Scientist: The target is a ribonuclease H-like YkuK family protein from Proteinivorax: MIAIKSITHGDVSLSQVCKLIKNYIQDDIDQNYEITIGTDSQNTSSTKAVIVIAIRRLGKGGIFFYDIRRVKKINNIKEKIYFETSLSLEIAQKLMTHLKIEELPCNLSIHIDIGKNGPTSRMIPEIVGWVKGCGFDCEIKPEATTASSIANKFSK

The starting binder is: MMTDKEIKKEVKKFLKELFSRMNKKQRKALKKFLKGFSLNFKYHILSKFVSLEDKELKFFIKGLLKKN

In silico complex, binder last:
Amino acid sequence: MIAIKSITHGDVSLSQVCKLIKNYIQDDIDQNYEITIGTDSQNTSSTKAVIVIAIRRLGKGGIFFYDIRRVKKINNIKEKIYFETSLSLEIAQKLMTHLKIEELPCNLSIHIDIGKNGPTSRMIPEIVGWVKGCGFDCEIKPEATTASSIANKFSK
Amino acid sequence: MMTDKEIKKEVKKFLKELFSRMNKKQRKALKKFLKGFSLNFKYHILSKFVSLEDKELKFFIKGLLKKN
Repeated sequence: MIAIKSITHGDVSLSQVCKLIKNYIQDDIDQNYEITIGTDSQNTSSTKAVIVIAIRRLGKGGIFFYDIRRVKKINNIKEKIYFETSLSLEIAQKLMTHLKIEELPCNLSIHIDIGKNGPTSRMIPEIVGWVKGCGFDCEIKPEATTASSIANKFSK
Repeated sequence: MMTDKEIKKEVKKFLKELFSRMNKKQRKALKKFLKGFSLNFKYHILSKFVSLEDKELKFFIKGLLKKN
């Protein structure tokens, strides 16, 4: 089990993350909640990938958790995006198993850092198909902002 | 710790399994998708695709076919 990090709680297991999310929602059940999962990666001698799980009370802030993976350096931009997508999906699927999110008043979406006007726009059909095929909402640019921004802060 | 030889063997195994779940058009799309990618990435991504149910895999392949 890879230890997931929280600024507030230190290293926690995925099951503890699920408990903390449930408690966060239950502490103010009448708010609107969104769960966002995204991954960003940066190259040094290796590729450091930061997977972020963000839980927002709309209009009131939120909490987040992150996981760090290091892999052999990935130089190909398309490989990096598919790799990041696979990590976000892995964490999202594990959360669905442990959290039973359909019993909670919140939405879960995967945010992918690709856009209709960028050099990676040709990847949109298969990435969106992959994410939605796994049962998750998918956001791309410009709507995909929060998780990528948080992941970037920790990838440095 | 897998060696390159072991990784190549697993990649071939994953491809054989995936191809058994695909028609000729889908196999061609997957081969084209993988062309030019590194061995380590092929291992990673194919291990994820093998674990997908047929419906999930079909959505990804359908996306590939739209741009081909």

Colleague: All structures and binding outcomes here are computed predictions, not measurements.

Scientist: The first candidate is L to H at position 64, in the binder's fourth helix, where leucine rests against the target's E126. Is predicted binding diminished?

Colleague: Yes, diminished. Histidine finds no steady partner, and the binder's K67 loses its salt bridge to E126. New links from the binder's D4 and N40 to the target's K72 don't compensate. Leucine's greasy bulk probably helps seat this helix, so the starting sequence remains the working design.

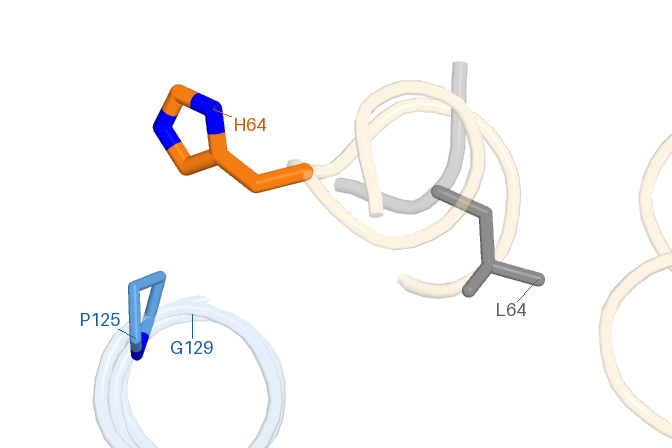
L to H at position 64 near the target's P125 and G129, with the old binder overlaid on the new pose, the old side chain gray, the new one orange and target residues blue. Dashes in these pictures mark polar contacts in a single prediction; some don't hold up in repeat predictions, and the text doesn't count them.

Scientist: Take K to S at position 67, near that helix's end. Lysine forms that salt bridge and hydrogen-bonds to the backbone of the target's R122. Is the prediction better, worse or the same?

Colleague: Worse. Serine keeps the R122 bond but offers E126 only a neutral hydrogen bond. In this setting, giving up the charge pair seems costly.

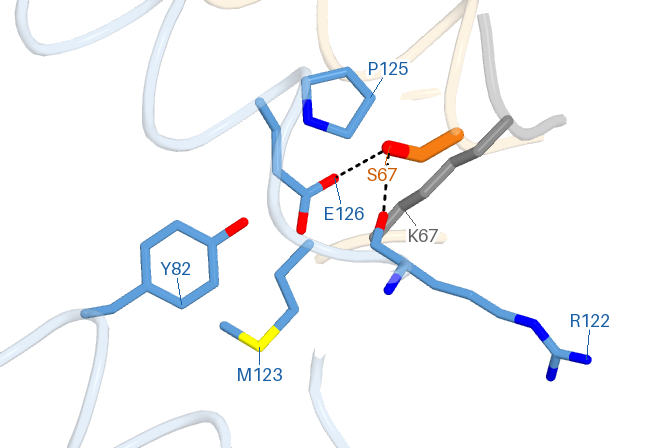
K to S at position 67, with the target's R122, P125 and E126.

Scientist: Rank E to Q at position 56, also in helix four, against the working design. Glutamate lies against the target's G133 and C134. Which should bind more strongly?

Colleague: The working design, by prediction. Glutamine stays on G133 and hydrogen-bonds to its backbone, but leaves C134. The lost packing or charge may outweigh the added bond.

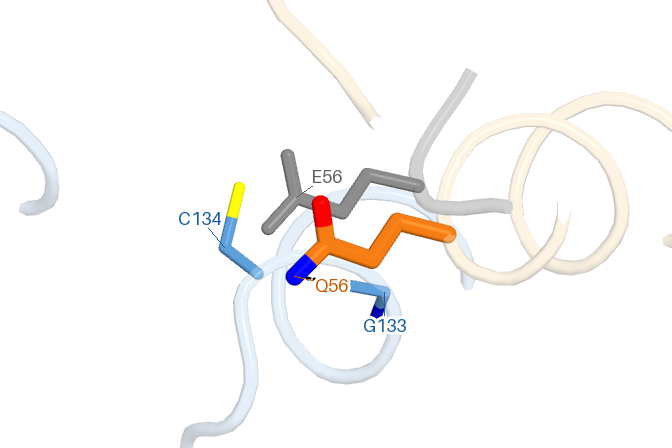
E to Q at position 56, beside the target's G133 and C134.

Scientist: Does K to R at position 67, where lysine reaches the target's R122 and E126, weaken or strengthen modelled binding?

Colleague: It weakens it. Arginine keeps the positive charge but makes no lasting contact with the target. Its larger, flatter tip may fit poorly here.

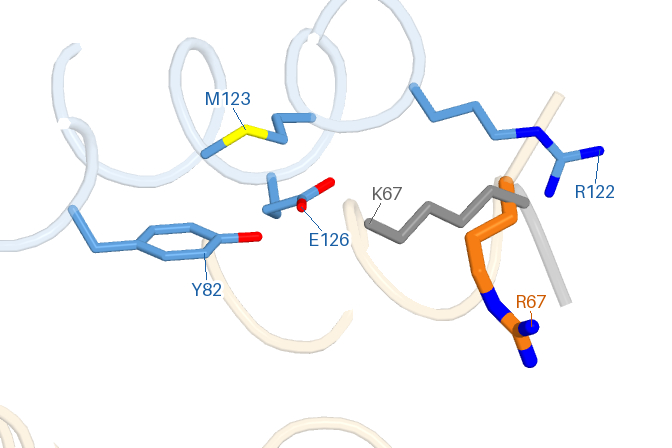
K to R at position 67, near the target's R122, M123 and E126.

Scientist: What would you expect from A in place of leucine, that is, L to A at position 64, the residue lying against the target's E126?

Colleague: Probably weaker binding. Alanine only grazes the target's W130, and the binder shifts. Contacts form with the target's K73 and L89, but the binder's F49, E56 and F59 slip off W130, C134 and G133, respectively. As with histidine, the helix seems to miss leucine's support.

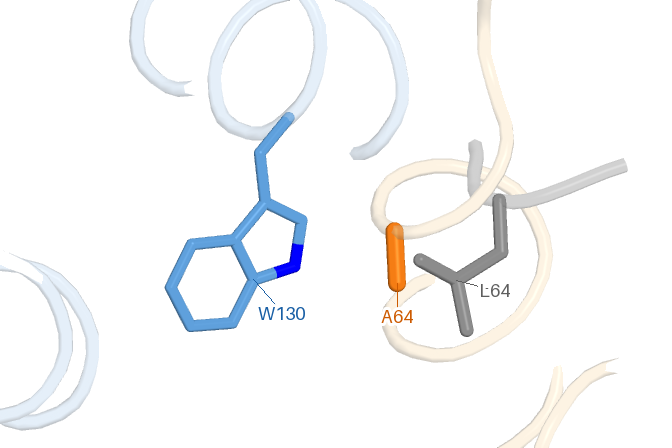
L to A at position 64 near the target's W130, with the old binder overlaid on the new pose.

Scientist: Next is S to R at position 38, in the loop between the binder's second and third helices. Serine hydrogen-bonds to the target's E79 through both backbone and side chain. Does predicted binding suffer?

Colleague: Yes, severely, and no reliable binding arrangement emerges. Arginine might seem a natural partner for glutamate, but this loop probably needs a small residue to get close to E79.

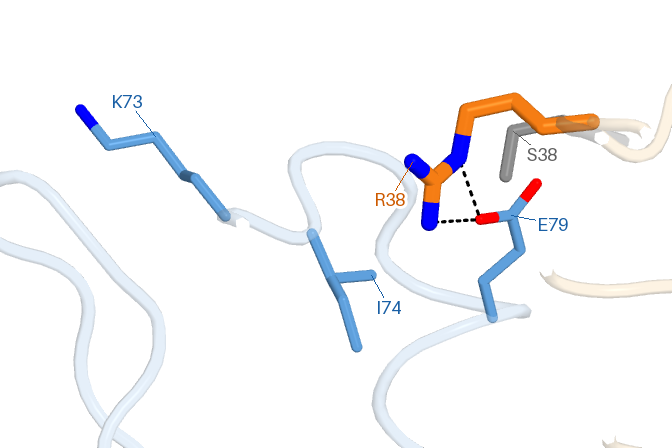
S to R at position 38, with the target's K73, I74 and E79.

Scientist: Consider F to L at position 41, in helix three, where the ring packs against the target's E79 and Y82. Better, worse or the same?

Colleague: Far worse, in the prediction, which no longer places the binder with confidence. Leucine is hydrophobic too, so the ring's size and flat shape likely matter.

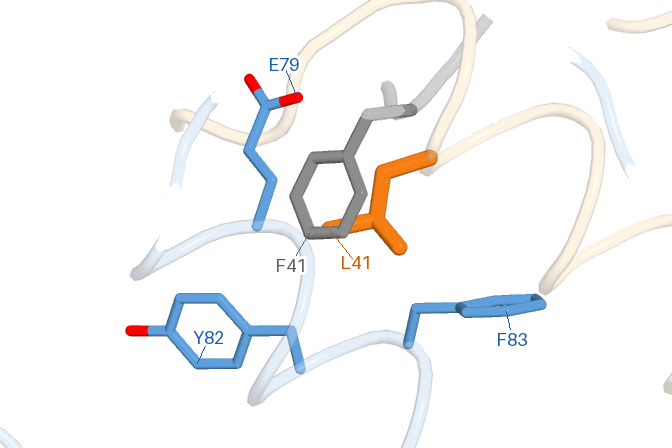
F to L at position 41, with the target's E79, Y82 and F83.

Scientist: And F to A at position 41, replacing that same ring on the target's E79 and Y82? How does it rank?

Colleague: The working design is expected to bind much more strongly. Again the binder's placement is uncertain, consistent with this ring being an anchor that smaller side chains cannot replace.

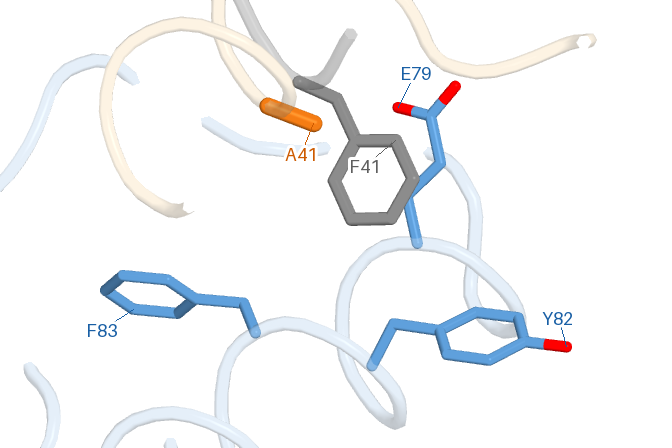
F to A at position 41, with the target's E79, Y82 and F83.

Scientist: In the binder's second helix, F33 touches the target's Y82. Does F to L at position 33 weaken or strengthen binding?

Colleague: It strengthens predicted binding, and this becomes the working design. Leucine still touches Y82. The binder's G36 gains a backbone hydrogen bond to the target's N76, F49 reaches Y82, and L52 reaches the target's W130, although the binder's K48 loses its salt bridge to the target's E90. A smaller side chain may let its neighbors settle closer.

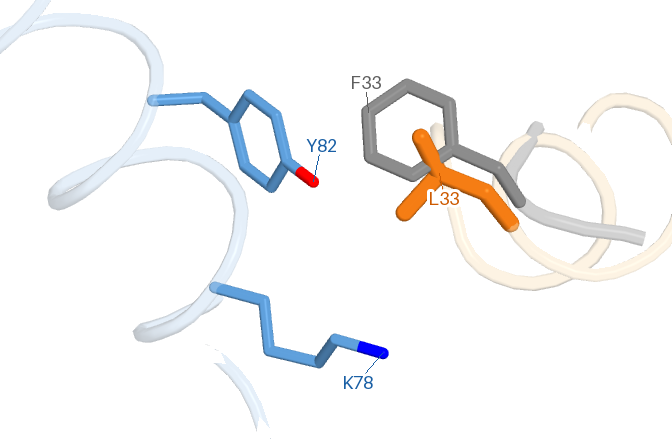
F to L at position 33, beside the target's K78 and Y82.

Scientist: On that new background, what would F to V at position 59 do? This ring in helix four covers the target's G133.

Colleague: Probably weaken binding. Valine touches both G129 and G133 on the target, so the contacts alone don't explain it. Its short, branched side chain may cover the surface less well, and is generally less comfortable in a helix.

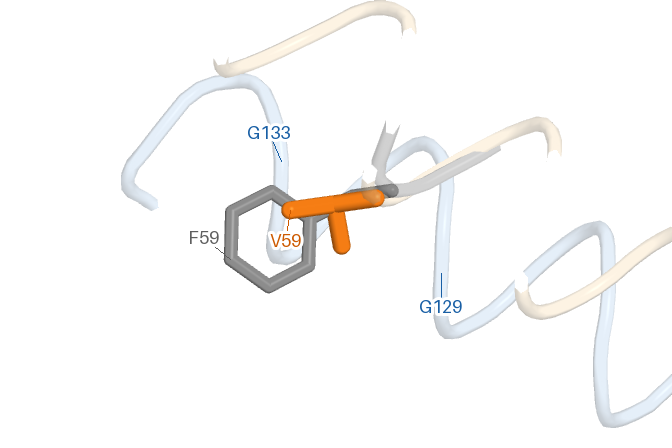
F to V at position 59, over the target's G129 and G133.

Scientist: Now G to P at position 63, within helix four, where glycine just brushes the target's P125 and E126. Is predicted binding reduced?

Colleague: Yes, greatly. Proline meets the target's W130 and G133, and the binder moves. Despite new contacts with the target's K72 and L89, the binder's G36, F37 and H44 lose hold of N76, K78 and S86, respectively. Proline lacks a backbone hydrogen to donate and likely distorts the helix.

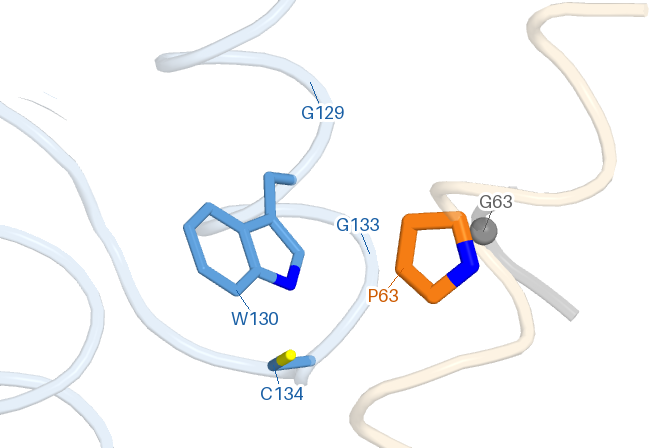
G to P at position 63 near the target's G129, W130 and G133, with the old binder overlaid on the new pose.

Scientist: K to S at position 67 comes up again, now with L33 present. Here lysine packs and pairs with the target's E126, and lies near the target's K78, a like charge. Better, worse or the same?

Colleague: Better this time, as modelled, so it joins L33 in the working design. Serine hydrogen-bonds to the backbones of the target's R122 and E126 and to the E126 side chain, while its own backbone also bonds to R122. Those bonds, plus relief from repulsion by K78, plausibly outweigh the salt bridge now. A mutation's value can depend on the rest of the binder.

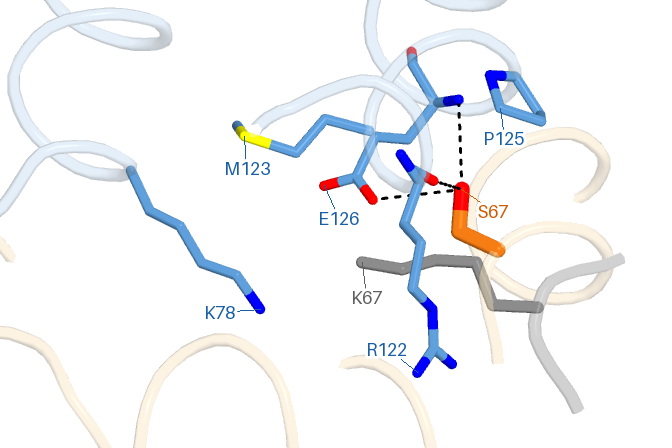
K to S at position 67, with the target's K78, R122 and E126.

Scientist: Next door, the binder's K66 leans on the target's P125. Which ranks higher, K to R at position 66 or the working design?

Colleague: Neither; their predicted binding looks about equivalent. Arginine leans on P125 too, suggesting that the shape of the charged tip matters little. Lysine stays.

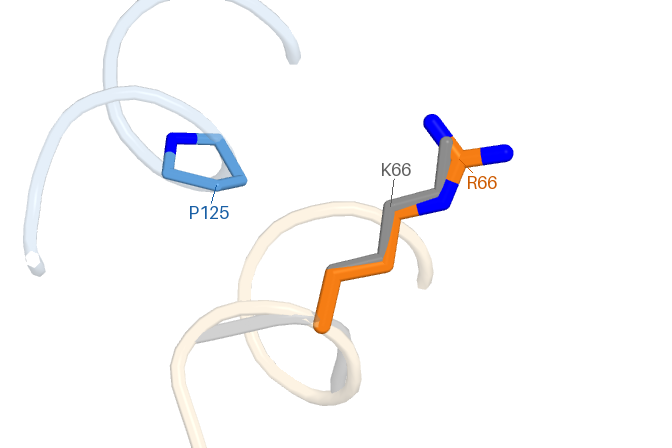
K to R at position 66, beside the target's P125.

Scientist: Does F to W at position 49 weaken or strengthen binding? This ring in helix three contacts the target's Y82 and W130.

Colleague: It weakens predicted binding sharply. Tryptophan touches the same residues, so the contacts give no clear cause. Its larger ring may be too bulky for the space between them.

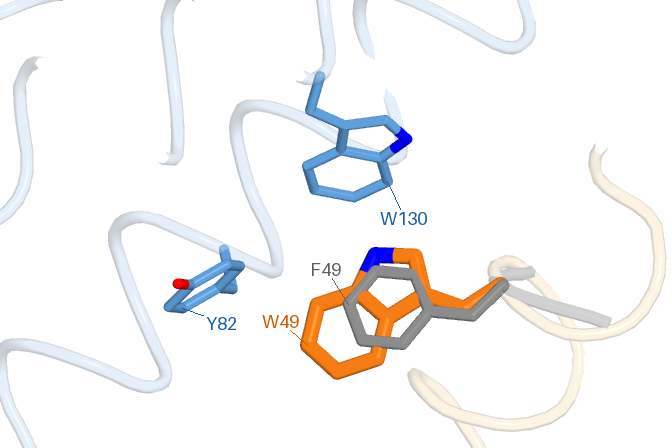
F to W at position 49, with the target's Y82 and W130.

Scientist: What do you expect from K to A at position 66, replacing the lysine on the target's P125?

Colleague: Probably next to nothing. Alanine still touches P125, and the binder's G63 gains a backbone-to-backbone hydrogen bond with the target's E126. Neither length nor charge seems necessary here, but without a gain the working design keeps lysine.

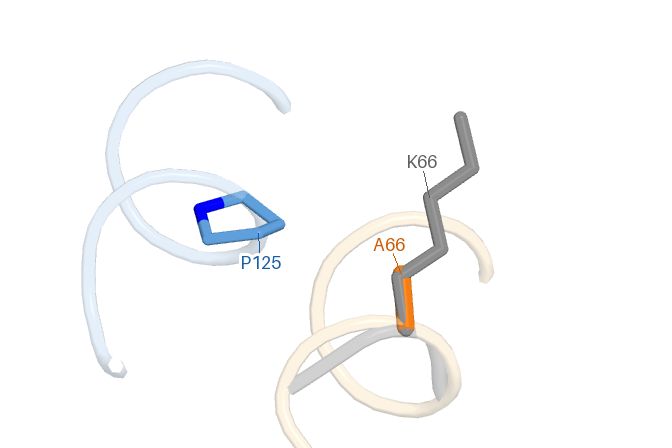
K to A at position 66, beside the target's P125.

Scientist: The binder's F60, in helix four, packs against the target's Y82, E126 and W130. Does F to M at position 60 diminish modelled binding?

Colleague: Yes, by a lot. Methionine retains only W130, while the binder's L52 leaves W130 and E56 leaves the target's C134. Gains elsewhere, at the target's K78, E126 and K132, fall short. The ring probably bridges the target's two helices in a way a flexible chain cannot.

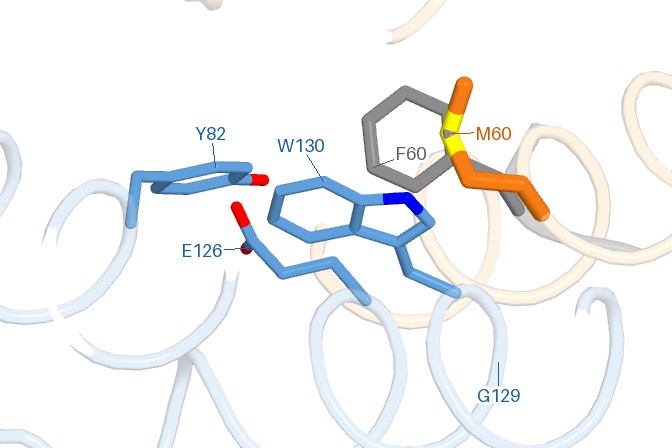
F to M at position 60, with the target's Y82, E126 and W130.

Scientist: Take F to L at position 37, in the loop after helix two, where the ring lies across the target's K78, E79 and Y82. Better, worse or the same?

Colleague: Predicted to be much worse. Leucine keeps only E79. The binder's G36 loses its bond to the target's N76 and H44 leaves the target's F83, though S67 adds packing on E126. The broad ring likely holds this loop against the target.

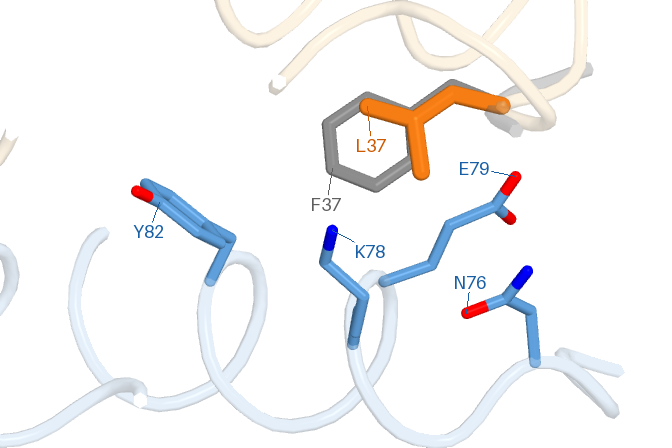
F to L at position 37, with the target's N76, K78, E79 and Y82.

Scientist: How does F to M at position 59, replacing the ring over the target's G133, rank against the working design?

Colleague: They look about equal in the prediction, so phenylalanine stays. Methionine covers G133 and reaches the target's K132. Together with the valine result, this suggests that reach and suitability for a helix matter more here than an aromatic ring.

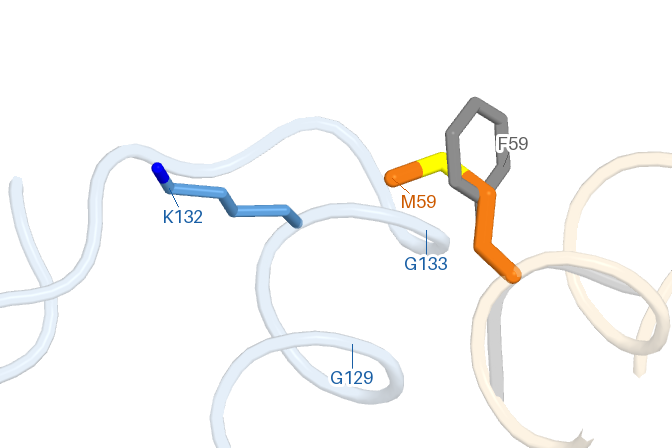
F to M at position 59, near the target's G129, K132 and G133.

Scientist: Which design is best overall?

Colleague: The one carrying F to L at position 33 and K to S at position 67. It has a confidently modelled interface and is predicted to bind far better than the starting design: MMTDKEIKKEVKKFLKELFSRMNKKQRKALKKLLKGFSLNFKYHILSKFVSLEDKELKFFIKGLLKSN

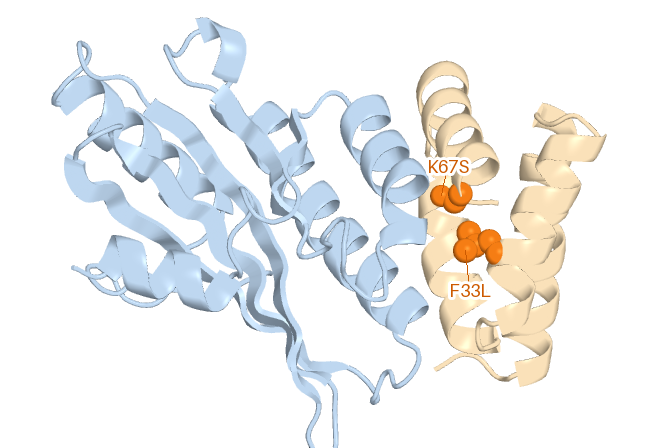
The whole final complex, with the target pale blue, the binder pale orange and the side chains that differ from the start as orange spheres.

Scientist: What does this target want from a binder?

Colleague: The predictions favor close-fitting hydrophobic cover around the target's Y82 and W130, carried by phenylalanines at binder positions 37, 41, 49 and 60. They prefer leucine at 33, beside Y82, and at 64, against the target's E126. Around that core, they favor a small serine at 38 near the target's E79, glutamate at 56 against the target's G133 and C134, and, with L33 in place, serine at 67 bonding to the target's R122 and E126. Position 59 accepts phenylalanine or methionine, and 66 tolerates lysine, arginine or alanine.

They argue against shrinking the rings at 37, 41 or 60, enlarging the one at 49, placing arginine at 38 or 67, and putting valine at 59 or proline at 63 into the fourth helix.